Q: What is the target?

A: A MafI family immunity protein from Streptomyces, or possibly one domain of it. The site is mostly helical and mixes acidic side chains with hydrophobic ones.

Q: Here are the starting sequences.

Target: MAALLGDSPLASEAVITDVRDLLSHGEEALAFDTMCSWIYEDALPLTRQFHARLVALASEMETPTSVQRLDELLGD

Binder, a 76-residue minibinder: MRRPYRVYLRKTNRLVERAKSNGIVDEEFNRLASELYEAVEKIKNASEEVLEELKKEYRKVFKELLSYVVRKRKRQ

How do they meet?

A: Binder helix 1 runs along target Glu27, Leu30, Asp33, Thr34, Ser37, Trp38 and Glu41, while helix 3 faces target Asp18, Asp21, Leu22, His25 and Glu27. All structures and outcomes here are computed, with no experiment behind them. Each variant carries substitutions in the binder and is compared with the parent, the best design so far.

Q: How do Arg3→His and Tyr8→Phe alter the way the binder recognises the target?

A: Predicted recognition improves, making this the parent. Position 3 still only grazes target Glu41, and Phe8 lies against target Trp38 as tyrosine did, minus the hydroxyl. Binder Lys11, Leu15 and Leu66 gain contacts with target Asp18, Leu30 and Leu22, respectively. The fit may be closer, but neither substitution can be credited alone.

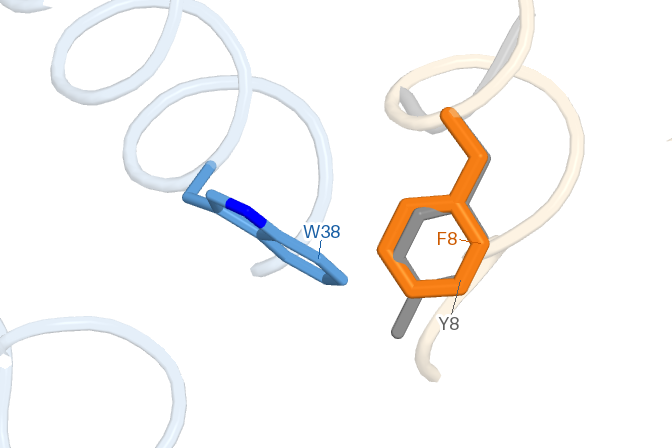
Tyr8→Phe beside target Trp38, with the old side chain gray, the new one orange and target residues blue. In every panel, a dashed line is a polar contact in that particular model; the text counts only contacts that most of the models share.

Q: Does the variant with Arg2→Met, Phe8→Tyr and Arg73→Gln lose affinity?

A: Yes, predicted affinity falls sharply, and no reliable pose emerges. In the parent, Arg2 forms a salt bridge with target Asp42 and Arg73 with target Glu27. Tyr8 was compatible with the starting pose, so the lost charges are the likelier cause.

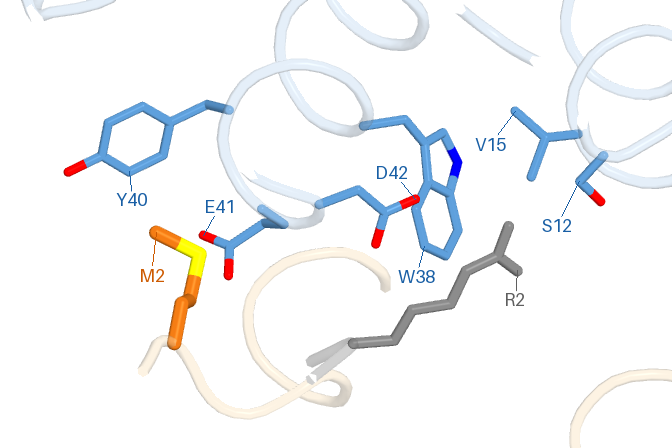
Arg2→Met laid onto the parent's pose, near target Trp38, Glu41 and Asp42.

Q: Do Arg59→Lys and Leu66→Phe help or hurt?

A: They hurt predicted binding badly, leaving the binder's placement uncertain. The parent's Arg59 pairs with target Asp18, and Leu66 nestles against target Leu22 and His25. Lysine keeps the charge but lacks arginine's broad tip, and phenylalanine may be too bulky; either could be responsible.

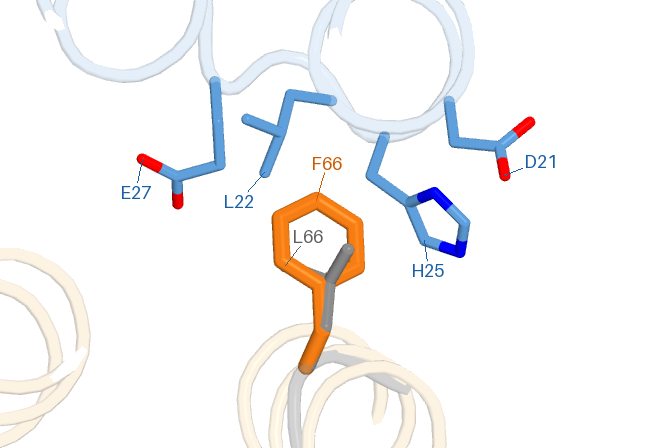
Leu66→Phe laid onto the parent's pose, by target Asp21, Leu22, His25 and Glu27.

Q: Is the interaction likely to be reinforced by Met1→Ser and Lys11→Ile?

A: Yes, likely reinforced, and both are kept. Position 1 goes from brushing target Glu41 to no steady contact. Ile11 gives up lysine's salt bridge to target Asp18 but still rests on Thr34. A hydrophobic side chain plausibly suits this spot near target Leu22, Leu30 and Trp38.

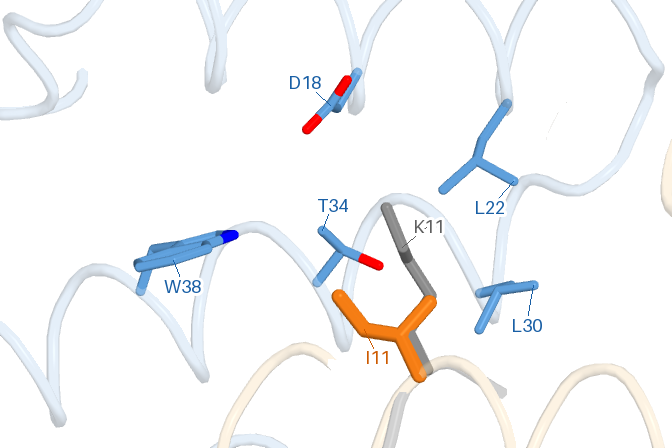
Lys11→Ile among target Asp18, Leu22, Leu30, Thr34 and Trp38.

Q: How do His3→Gln and Asn13→Thr alter recognition?

A: It improves in the prediction, and both carry forward. Where histidine scarcely reached target Glu41, Gln3 makes a backbone hydrogen bond to it, although binder Arg6 stops packing there. Position 13 has no steady target contact either way. The new bond may contribute, but its effect is not isolated.

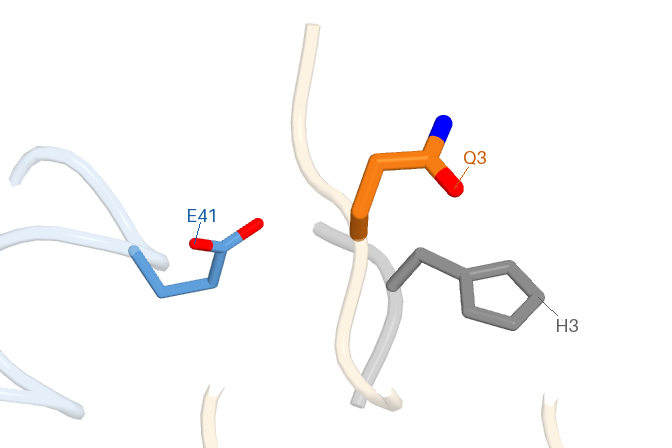
His3→Gln next to target Glu41.

Q: Does the variant with Arg2→Val and Val7→Glu lose affinity?

A: Yes, the modelled loss is large, and the binder docks differently. Val2 loses arginine's contacts with target Glu41 and Asp42. Val7 sat against target Ser37, Trp38 and Glu41, whereas Glu7 ends up at target His25. An acid probably fits poorly between a tryptophan and another acid.

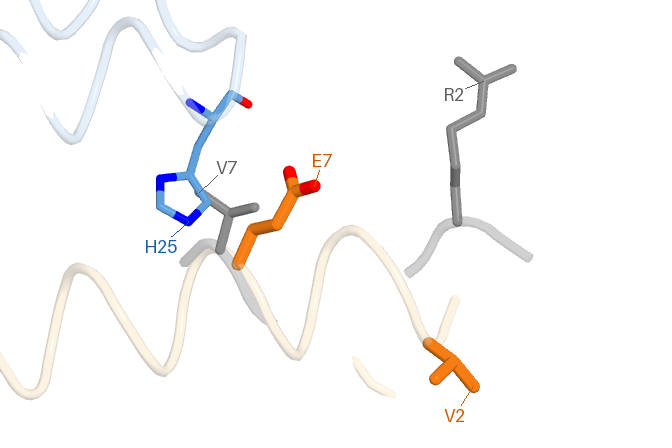
Val7→Glu and Arg2→Val, with the parent laid onto the new pose and target His25 drawn.

Q: Do Ile11→Val, Arg14→Ala and Arg18→Asp help or hurt?

A: They hurt considerably in the model. Val11 keeps target Thr34 but, unlike isoleucine, misses Leu30. Ala14 hardly reaches target Leu30 and loses arginine's bonds to Asp33 and Thr65. Binder Asp18 replaces a salt bridge to target Glu27 with a like charge. Thinner packing and repulsion could both contribute.

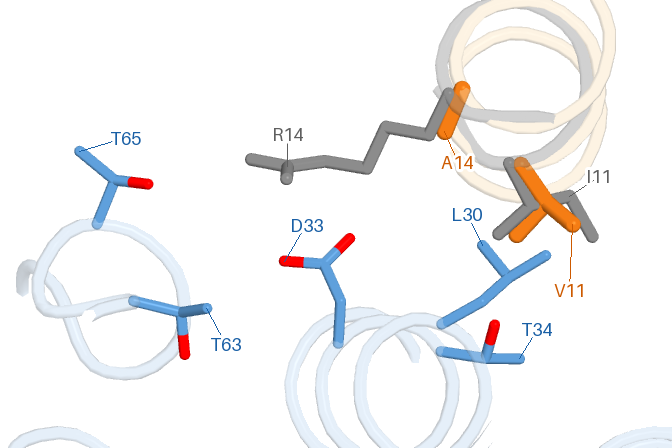
Arg14→Ala and Ile11→Val near target Leu30, Asp33, Thr34 and Thr65.

Q: Is the interaction likely to be reinforced by Arg10→Glu, Arg18→Glu and Val70→Ala?

A: No, likely severely undermined, with no dependable pose. The parent's Arg10 bonds to target Asp33, Ser37 and the Thr65 backbone, Arg18 pairs with target Glu27, and Val70 touches target His25. Reversing charges opposite these acids is the most plausible explanation.

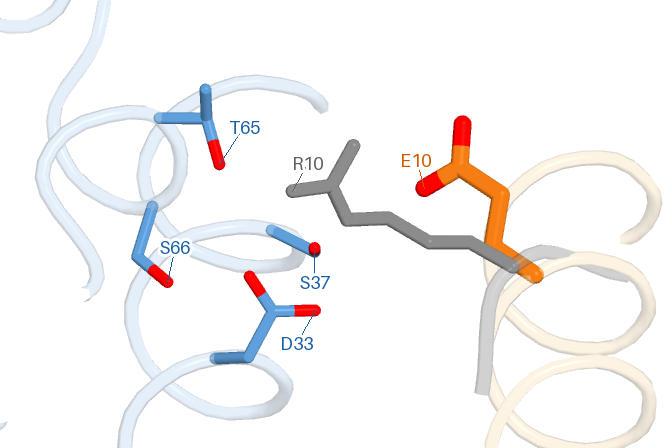
Arg10→Glu with target Asp33, Ser37, Thr65 and Ser66.

Q: How do Arg14→Phe and Arg59→Phe alter recognition?

A: Predicted recognition worsens greatly. Phe14 spreads over target Ala29, Leu30, Asp33 and Thr63 but cannot make arginine's polar bonds. Phe59 only skims target Asp18, losing that salt bridge, and binder Arg18 also releases target Glu27. The added aromatic packing apparently does not offset these losses.

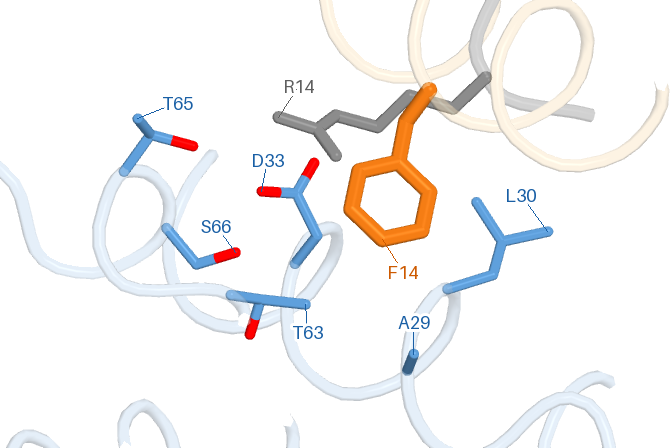
Arg14→Phe against target Ala29, Leu30, Asp33 and Thr63.

Q: Does the variant with Arg14→Glu, Leu15→Val and Leu66→Met lose affinity?

A: Yes, much predicted affinity is lost, and the pose changes. Glu14 leaves target Leu30 and Asp33 and lands near another acid, target Asp18. Val15 loses target Leu30, and Met66 trades target Leu22 and His25 for a glancing touch on Ser37. Repulsion and disrupted packing are both suspects.

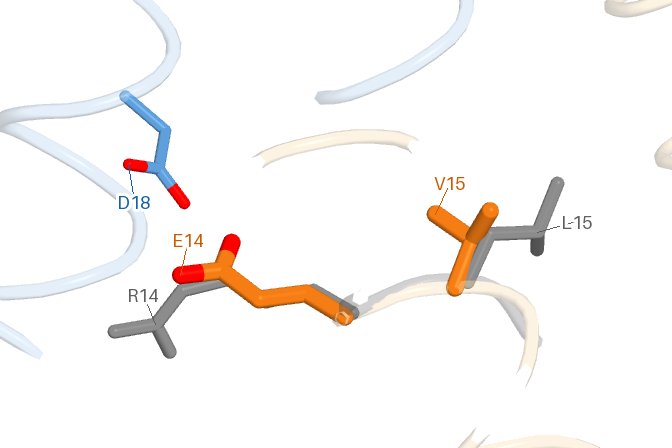
Arg14→Glu and Leu15→Val, with the parent laid onto the new pose and target Asp18 drawn.

Q: Do Val50→Ala, Val70→Ala and Arg75→Gln help or hurt?

A: They help predicted binding, giving a new parent. Positions 50 and 75 have no steady target contact before or after. Ala70 still meets target His25, and binder Leu66 now also reaches target Asp21, perhaps because helix 3 settles closer. Ala70's tolerance here further implicates the charge reversals it accompanied earlier.

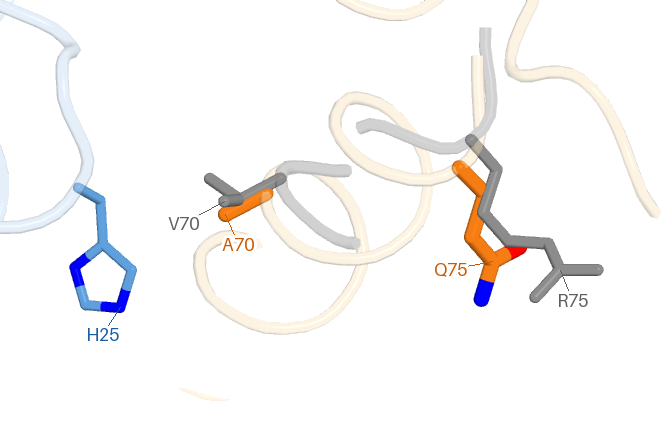
Val70→Ala and Arg75→Gln, with target His25.

Q: Is the interaction likely to be reinforced by Arg14→Leu and Arg73→Lys?

A: No, likely left as is, so the parent stays. Leu14 loses the salt bridge to target Asp33 but keeps packing against it and Leu30. Lys73 retains the pairing with target Glu27 while dropping a hydrogen bond to the His25 backbone. Position 14 may therefore depend more on fit than on positive charge.

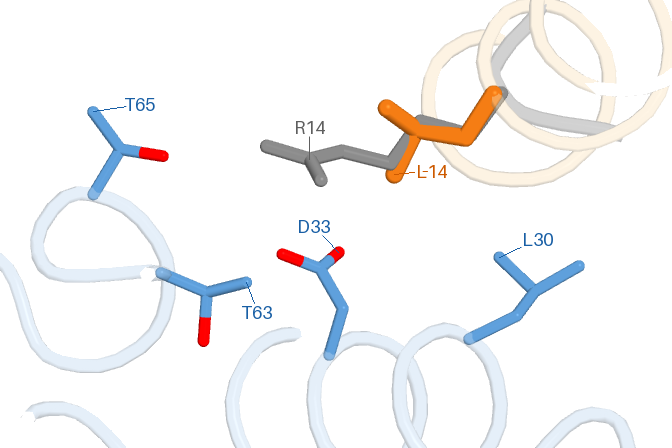
Arg14→Leu beside target Leu30, Asp33, Thr63 and Thr65.

Q: How do Leu66→Ala and Ser67→Thr alter recognition?

A: Modelled recognition becomes much worse. Leucine covered target Asp21, Leu22 and His25, whereas alanine just brushes Leu22. Thr67 hydrogen-bonds to target His25, which serine only grazed, but that seems too little to replace the lost packing.

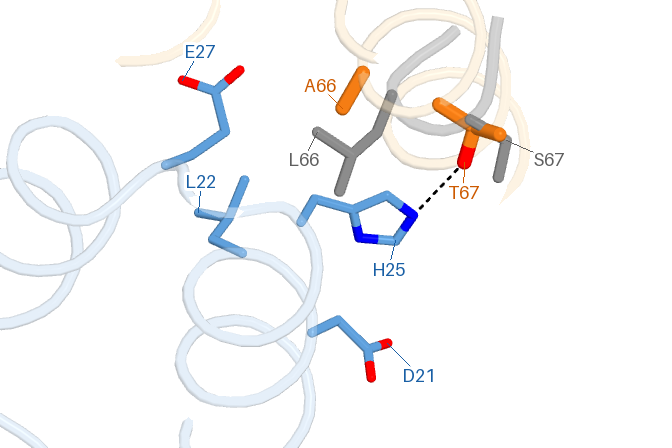
Leu66→Ala and Ser67→Thr by target Asp21, Leu22, His25 and Glu27.

Q: Does the variant with Lys42→Arg and Glu48→Pro lose affinity?

A: No, predicted affinity is about preserved, and the parent stands. Neither position, in helix 2 and helix 3 respectively, steadily touches the target before or after. Binder Arg6 loses its salt bridge to target Glu41 at no evident cost.

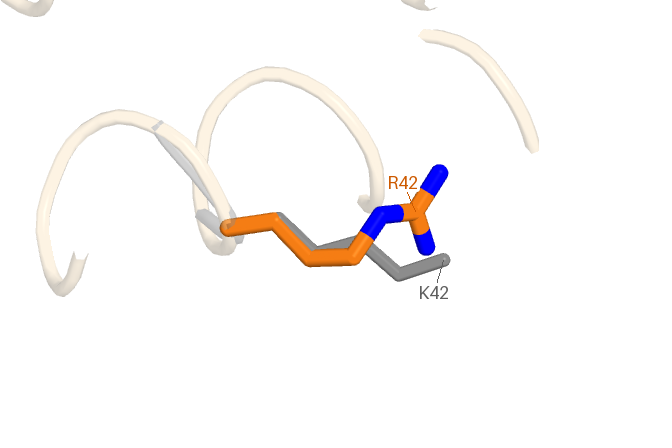
Lys42→Arg, with no target residue close enough to draw.

Q: Do Glu53→Lys and Val61→Ala help or hurt?

A: Neither, as predicted, so they are not kept. Both helix 3 positions remain without steady target contact. Elsewhere, binder Ile11 gains target Leu30 while Leu66 loses target Asp21.

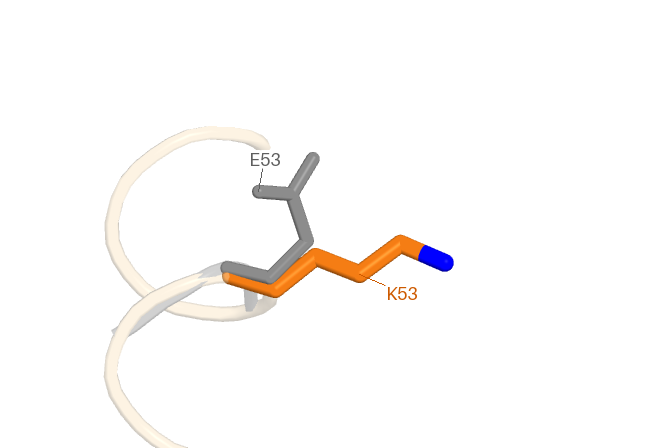
Glu53→Lys, with no target residue near enough to show.

Q: Is the interaction likely to be reinforced by Tyr37→Lys and Val61→Ala?

A: No, likely left much the same, and the parent remains. Position 37 in binder helix 2, like position 61, engages the target with neither side chain, so the added positive charge seems to find no partner.

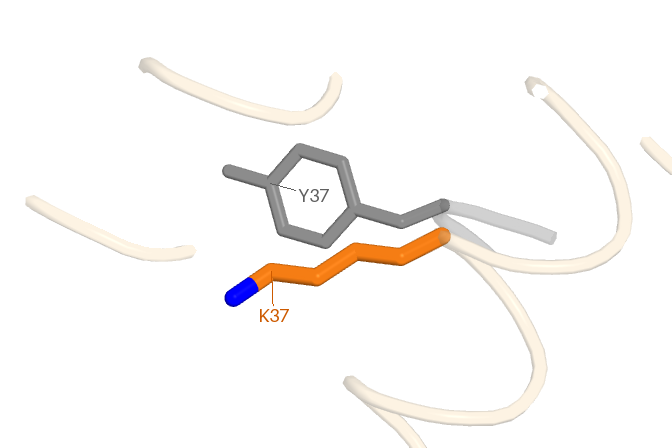
Tyr37→Lys, with no target residue within drawing range.

Q: Which design is best overall?

A: The one carrying Met1→Ser, Arg3→Gln, Tyr8→Phe, Lys11→Ile, Asn13→Thr, Val50→Ala, Val70→Ala and Arg75→Gln. Its interface is confidently modelled, and its predicted binding is far better than the start's.

Final sequence: SRQPYRVFLRITTRLVERAKSNGIVDEEFNRLASELYEAVEKIKNASEEALEELKKEYRKVFKELLSYVARKRKQQ

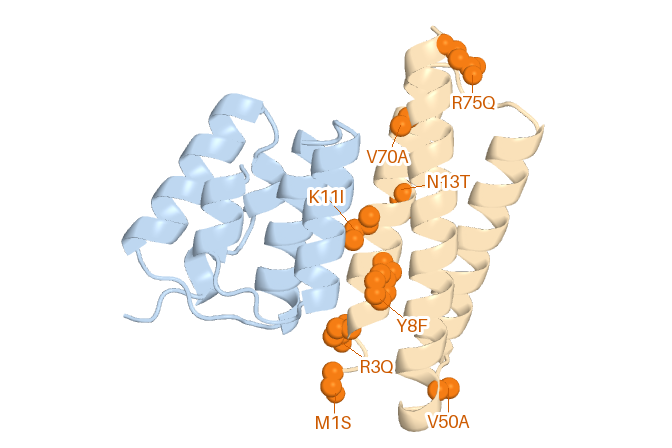
The final complex, with the target pale blue, the binder pale orange and side chains differing from the start as orange spheres.

Q: What does this target want from a binder?

A: The predictions favor hydrophobic packing flanked by positive charges. On binder helix 1, Pro4, Val7 and Phe8 cover target Trp38, Ile11 meets target Thr34, and Leu15 meets target Leu30. Position 14 accepts arginine or leucine against target Leu30 and Asp33. On helix 3, Phe62 and Leu66 cover target Leu22, with Leu66 and a small residue at 70 against target His25.

Around this core, they favor binder Arg10 for target Asp33, Arg59 for target Asp18, and Arg18 plus arginine or lysine at 73 for target Glu27. Keeping Arg2 also looks prudent.

They disfavor acids at binder positions 7, 10, 14 and 18, alanine or phenylalanine at 14, and the replacements tried for Arg59 and Leu66, though each came with other substitutions and individual blame is inferred.